Q: The target is a carrier domain-containing protein from Amycolatopsis.

Target sequence: MSHGEHAPADRQDLDGLVIGIWRDVLSGPVGPDDDFFALGGDSIKAGQIVARLRKQARTGLSLAEFLAEVSTPRELAALVRARAV

Starting nanobody, numbered sequentially: QVQLQESGGGLVQAGGSLRLSCAASGSGFVILSMGWYRQAPGKEREFVAGIDIRGNINYADSVKGRFTISRDNAKNTVYLQMNSLKPEDTAVYYCAVLVVRYDDDTGTVYPEEDYWGQGTQVTVSS

This is the structural model for those sequences.
Amino acid sequence: MSHGEHAPADRQDLDGLVIGIWRDVLSGPVGPDDDFFALGGDSIKAGQIVARLRKQARTGLSLAEFLAEVSTPRELAALVRARAV
Amino acid sequence: QVQLQESGGGLVQAGGSLRLSCAASGSGFVILSMGWYRQAPGKEREFVAGIDIRGNINYADSVKGRFTISRDNAKNTVYLQMNSLKPEDTAVYYCAVLVVRYDDDTGTVYPEEDYWGQGTQVTVSS
């Protein structure tokens, strides 16, 4: 057995997770710096993103925080990281 | 349900100042924006000032430089500081909030809703 098991938190996994969720909810291409509302986001889609991210990243992110502070997937990933520690 | 409580109106001489406040209470919603409209007798209700959840502020041209809107997020309260008041500022001032309701258990978010206060009279005498 030559594999060492190593399970550190991987920040690149979070960025990819966030973008994937945005692509699913917004039904289209999403880059890390694309603006949520310019991509067709609205309050309902914001709620869908928050709910999925809560489940998949186990974060306490609120809808209010998303709407107040998030414009891009990169910003969302940063906000989730900041809340973790 | 969102409930709004306005205060701070009254009678003031031209050149004077008043500070309006509007507190929003309730649960299960996010306030997207808060602001003030006014309606003078015989006129249509008009926008005065607004502040959104991100802190972006807008003013009607007629009040720029004289009125200042601000928000206390801890109290869900919006304020309108009205300086250099003129007789044409006489109106009933209405607090208005735009909210979204949500079910935290299911993640369901409902369409945006407008809520209006009862109005507070501002009278500016010459």
């Amino acid at each position: 057995m030559s594999h060492g098991e190593h399970a550190p938190a991987d920040r690149q996994d979070l960025d990819g997770l966030v973008i994937g969720i945005w692509r699913d909810v917004l039904s289209g291409p999403v880059g890390p710096d694309d603006d949520f509302f310019a991509l067709g986001g609205d309050s309902i889609k914001a709620g869908q993103i928050v709910a999925r991210l809560r489940k998949q990243a186990r974060t306490g992110l609120s809808l209010a925080e998303f709407l107040a502070e998030v414009s891009t997937p990169r910003e969302l990933a940063a906000l989730v990281r900041a809340r973790a520690v | 349900q969102v409930q709004l409580q306005e205060s701070g109106g009254g009678l003031v001489q031209a050149g004077g100042s008043l500070r309006l406040s509007c507190a929003a209470s309730g649960s299960g919603f996010v306030i997207l924006s808060m602001g003030w409209y006014r309606q003078a007798p015989g006129k249509e209700r008009e926008f005065v000032a607004g502040i959104d959840i991100r802190g972006n502020i807008n003013y009607a041209d007629s009040v720029k430089g004289r009125f200042t809107i601000s928000r206390d997020n801890a109290k869900n309260t919006v304020y309108l500081q009205m300086n250099s008041l003129k007789p044409e500022d006489t109106a009933v001032y209405y607090c208005a909030v735009l909210v979204v309701r949500y079910d935290d258990d299911t993640g369901t978010v409902y369409p945006e809703e407008d809520y209006w206060g009862q109005g507070t009279q501002v009278t500016v005498s010459s």

A: All structures and binding outcomes here are predicted from models of the complex, not measured.

Q: What happens when the first candidate pairs the binder mutations R54N in CDR2 and G107F in CDR3?

A: Predicted affinity decreases sharply. In the parent, binder Arg54 hydrogen-bonds to target Ser71 and the backbone of Leu67 and Val70, and rests against Ala68. Binder Gly107 only grazes target Gly47 and Ala51. The candidate has no reliable placement, and the two mutations' effects cannot be separated.

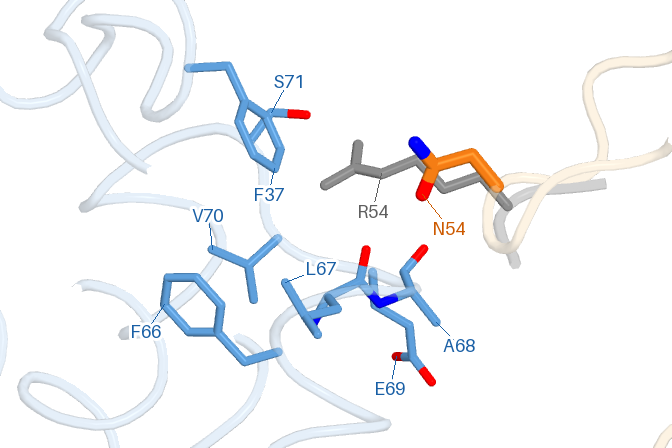
R54N, laid onto the parent's pose near target Leu67, Val70 and Ser71, with the old side chain gray, the new one orange and target residues blue. Dashes in these pictures mark polar contacts in a single prediction; only those that persist from model to model count as bonds in the text.

Q: What about Y102R in CDR3?

A: It is disfavored by the calculation. Binder Tyr102 lies against target Leu63, whereas the arginine version finds no dependable pose. A flexible, charged chain probably suits that hydrophobic neighbor less than an aromatic ring does.

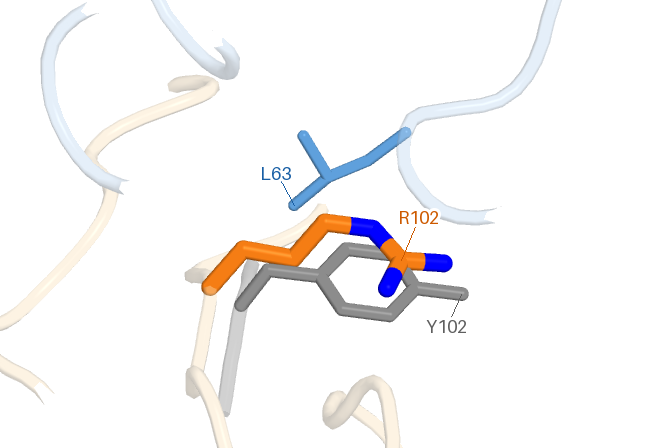
Y102R beside target Leu63.

Q: And V109Y, farther along CDR3?

A: Predicted binding is reduced. Binder Val109 fits against target Ile44 and Gly47, and with tyrosine the docking becomes uncertain. The ring may be too bulky so near the target's helix.

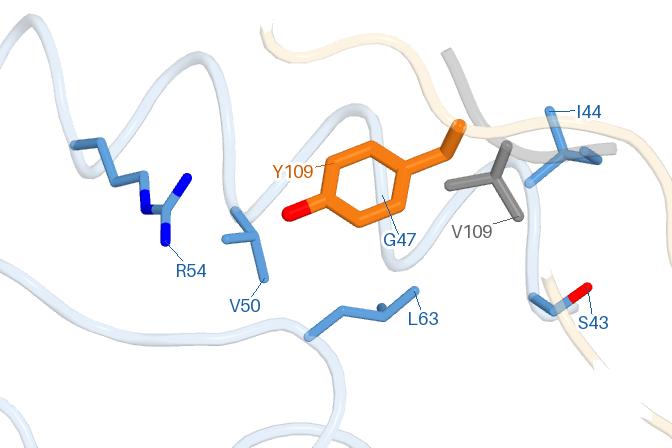
V109Y near target Ile44, Gly47 and Leu63.

Q: How does R54I fare?

A: It is predicted to weaken binding greatly, and no convincing pose emerges. Isoleucine's side chain cannot donate hydrogen bonds, so the likely cost is arginine's links to target Leu67, Val70 and Ser71.

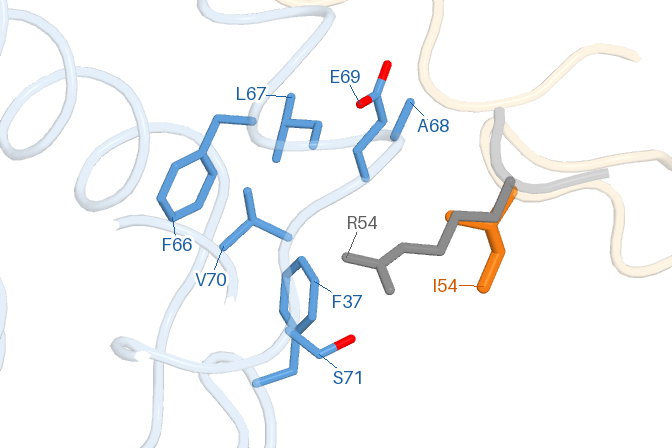
R54I near target Leu67, Val70 and Ser71.

Q: What does R54G do?

A: This candidate is inferior by the score, with no settled position on the target. Glycine removes the side chain that supplies both the hydrogen bonds and the packing against target Ala68, which suggests that simply avoiding bulk is not enough here.

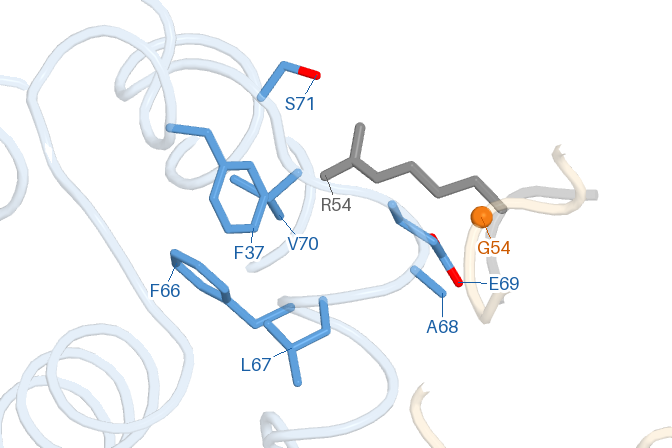
R54G near target Leu67, Ala68 and Ser71.

Q: What comes of V109L?

A: Predicted affinity drops steeply. Valine's fit against target Ile44 and Gly47 gives way to an uncertain pose. Leucine is also hydrophobic but longer and differently branched, so shape seems to matter here.

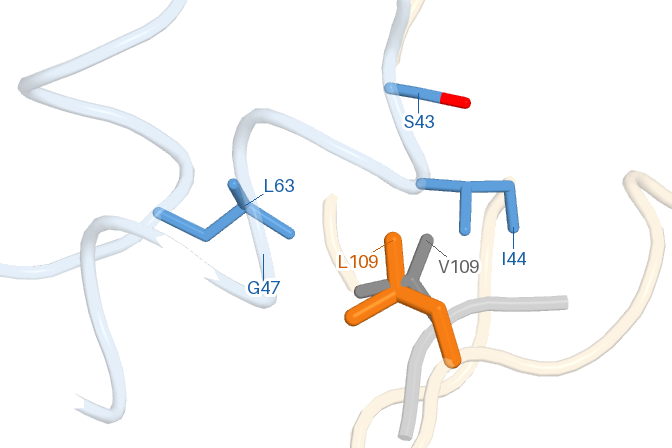
V109L near target Ile44 and Gly47.

Q: What about Y102W together with D104Q, both in CDR3?

A: Predicted binding is improved, and this candidate becomes the parent. Where tyrosine meets target Leu63, binder Trp102 also covers Gly47, Val50, Arg54 and Ser62, and hydrogen-bonds to the Gly47 backbone. Its larger ring offers both more surface and an NH donor.

Binder Asp104 scarcely reaches the target's Arg54, but Gln104, one carbon longer, lies against it and forms a hydrogen bond. Binder Asp105 also gains a hydrogen bond from its backbone to target Lys55. Either mutation, or both, could account for the gain.

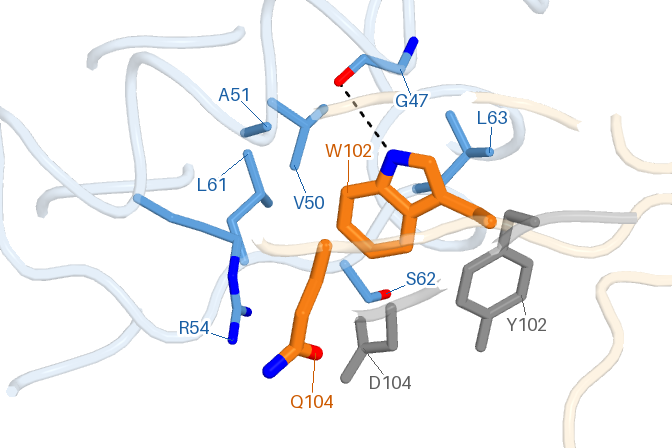
Y102W and D104Q among target Gly47, Val50, Arg54, Ser62 and Leu63.

Q: How does R54Y compare with this parent?

A: The calculation strongly disfavors it, and the pose is unreliable. Tyrosine's single hydroxyl on a rigid ring probably cannot reproduce arginine's several bonds to target Leu67, Val70 and Ser71.

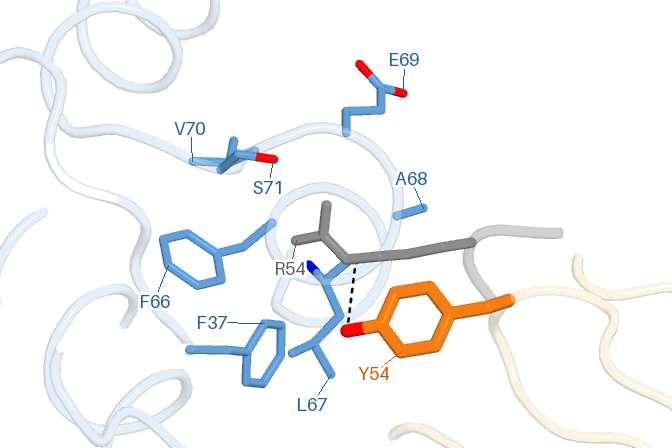
R54Y near target Leu67, Val70 and Ser71.

Q: And R54W with G107N?

A: Together they are predicted to weaken binding substantially. The parent has binder Arg54's hydrogen bonds, while its Gly107 skims target Ile44, Gly47, Gln48 and Ala51. The candidate cannot be placed with confidence. Losing arginine could be enough, but asparagine's share is unknown.

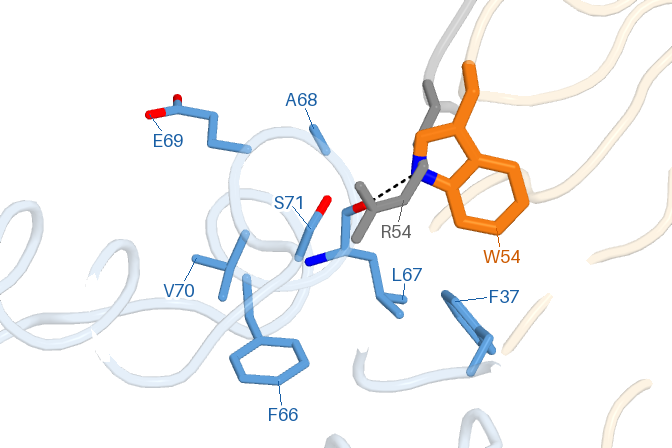
R54W near target Leu67, Val70 and Ser71.

Q: What follows from I53F and R54V, neighbors in CDR2?

A: The pair is far inferior by the score. Binder Ile53 sits against target Ala64, Leu67 and Ala68, a good hydrophobic match, and no trustworthy pose remains to show phenylalanine there. Since valine also removes arginine's donors, I53F cannot be judged separately.

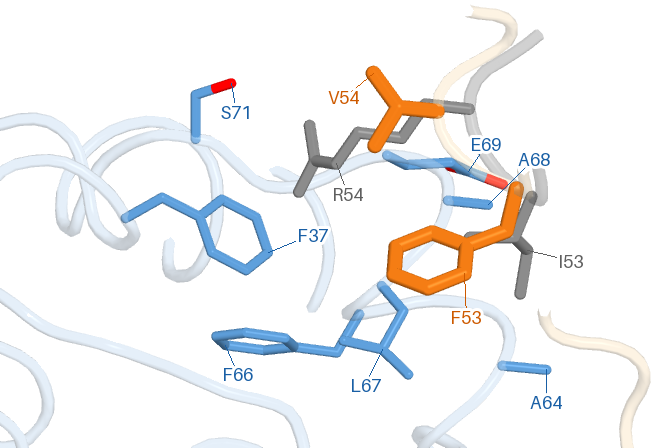
I53F and R54V, laid onto the parent's pose near target Ala64, Leu67, Ala68 and Ser71.

Q: What is the effect of Q104Y?

A: Predicted affinity decreases. Glutamine's hydrogen bond and packing with target Arg54 shrink to a glancing contact. Binder Trp102 also loses its bond to the target's Gly47 backbone and its packing against that arginine, suggesting that the two binder residues settle into place together.

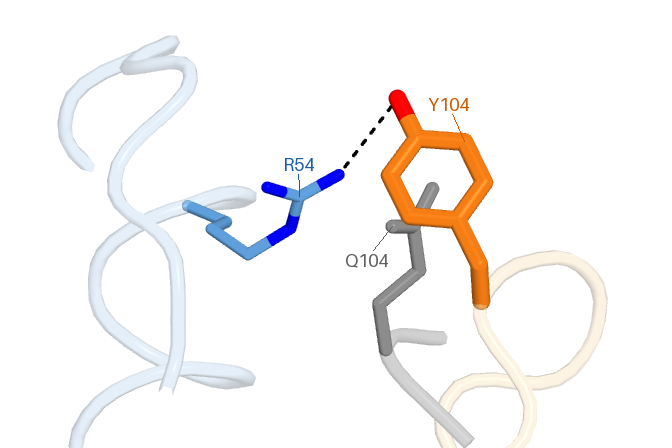
Q104Y beside target Arg54.

Q: What about V30H in CDR1?

A: Predicted binding is essentially unchanged, and the parent stays. Histidine rests against target Ala64 just as valine does, so this contact appears to tolerate a more polar side chain without profiting from it.

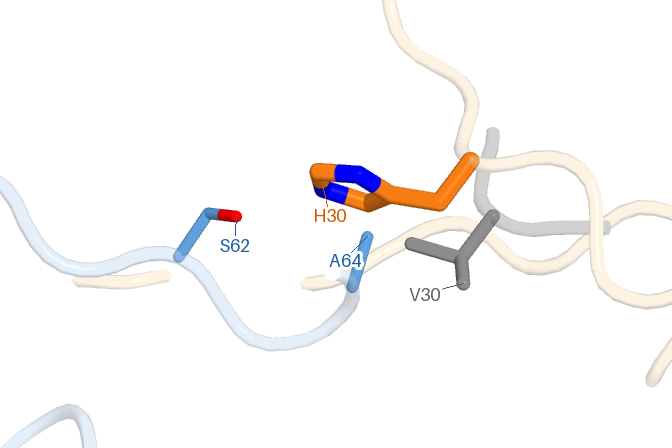
V30H near target Ser62 and Ala64.

Q: And L98K, near the start of CDR3?

A: It is favored by the calculation and is carried forward. Neither leucine nor lysine touches the target consistently, so the contacts do not explain the gain. An effect on the loop's shape is possible.

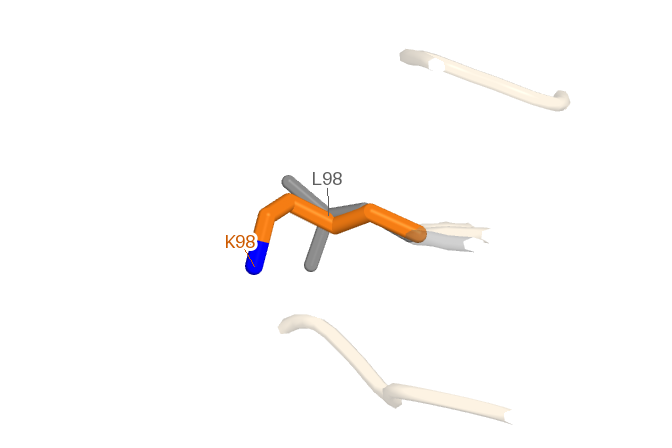
L98K, with no target residue close enough to draw.

Q: How do D105Q and V109K fare together?

A: Predicted binding is greatly reduced, and no clear pose survives. In the parent, the backbone of binder Asp105 bonds to target Lys55, and binder Val109 contacts target Ile44. A long, charged lysine plausibly suits that hydrophobic spot poorly, though D105Q may contribute.

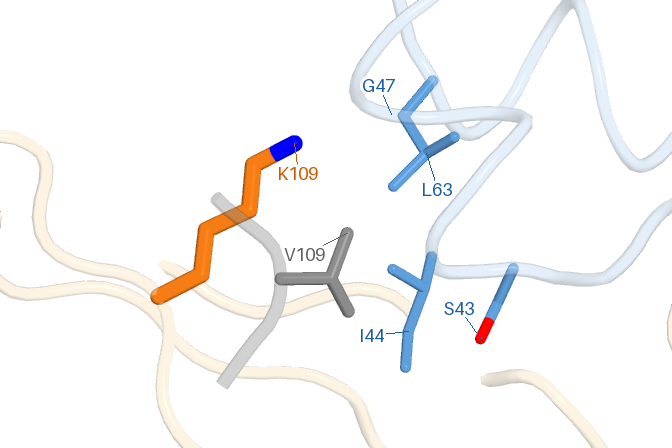
V109K, laid onto the parent's pose near target Ile44 and Gly47.

Q: What does G107T do?

A: It is predicted to weaken binding. Glycine's light touches give way to threonine packing against target Ala51, and binder Val109 gains contact with target Leu63. However, binder Trp102 loses both its hydrogen bond and its packing with target Gly47, and binder Gln104 loses its bond to target Arg54. The added side chain seems to shift the loop, trading away more useful contacts.

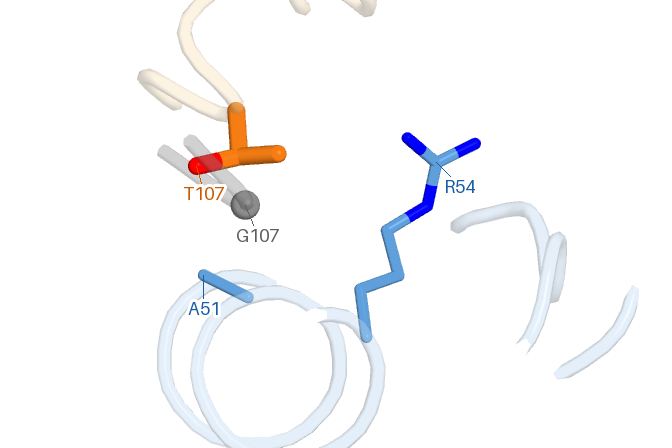
G107T near target Ala51 and Arg54, with the parent laid onto the new pose.

Q: What about V30M with R54L?

A: The candidate is heavily disfavored by the calculation, and its placement is uncertain. In the parent, binder Val30 touches target Leu63 and Ala64, while binder Arg54 lies against Leu67 and Ala68 and makes its usual hydrogen bonds. Leucine cannot supply those bonds, a likely cause, though methionine's effect is not isolated.

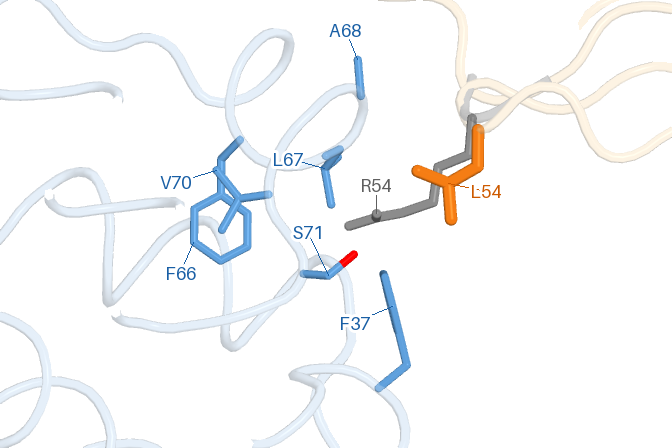
R54L, laid onto the parent's pose near target Leu67, Val70 and Ser71.

Q: And V99G in CDR3?

A: Predicted affinity increases, making this the parent. Neither valine nor glycine has a lasting target contact, so the interface offers no direct explanation. Glycine might let the loop bend more comfortably.

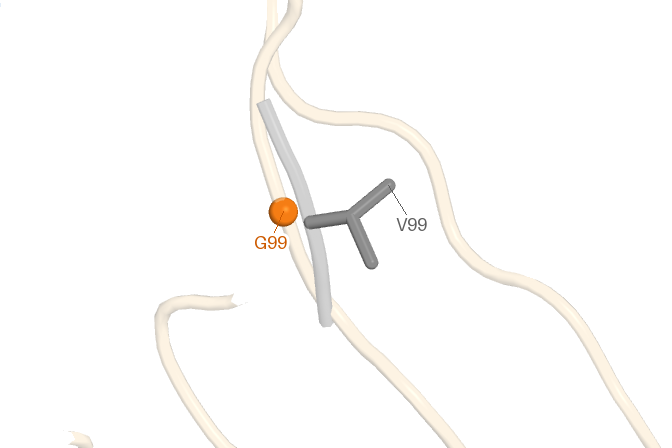
V99G, with no target residue close enough to draw.

Q: Which design is best overall?

A: The one carrying L98K, V99G, Y102W and D104Q. It is far superior to the start by the score, and its interface is modelled with confidence.

Final sequence: QVQLQESGGGLVQAGGSLRLSCAASGSGFVILSMGWYRQAPGKEREFVAGIDIRGNINYADSVKGRFTISRDNAKNTVYLQMNSLKPEDTAVYYCAVKGVRWDQDTGTVYPEEDYWGQGTQVTVSS

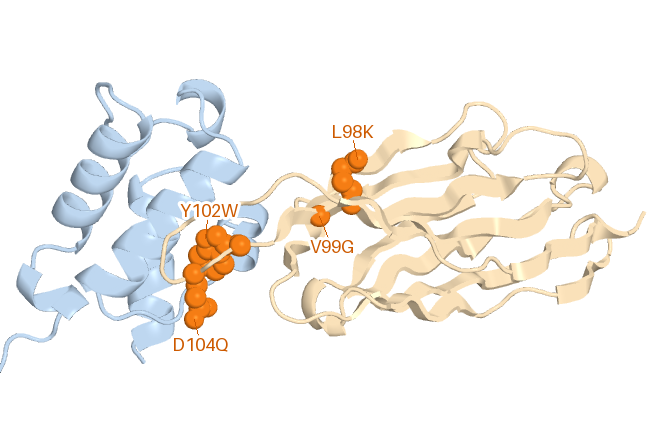
The final complex, with the target pale blue, the binder pale orange and side chains that differ from the start as orange spheres.

Q: What does this target want from a binder?

A: The predictions favor a long hydrogen-bond donor, arginine, at binder position 54, reaching target Ser71 and the backbone of Leu67 and Val70. Every candidate that replaces it fares worse. Nearby, binder Ile53 and Val30 cover the hydrophobic patch of target Leu63, Ala64, Leu67 and Ala68, although position 30 also accepts histidine.

In CDR3, they favor a broad aromatic with a donor, Trp102, spanning target Gly47 to Leu63. Its partner is the polar Gln104, which bonds to target Arg54, while the backbone of binder Asp105 holds target Lys55. Compact Val109 suits target Ile44, and binder Lys98 and Gly99 help without steady contact.

By these predictions, the things to avoid are losing binder Arg54, placing arginine at 102 or tyrosine at 104, and enlarging the side chain at 107 or 109.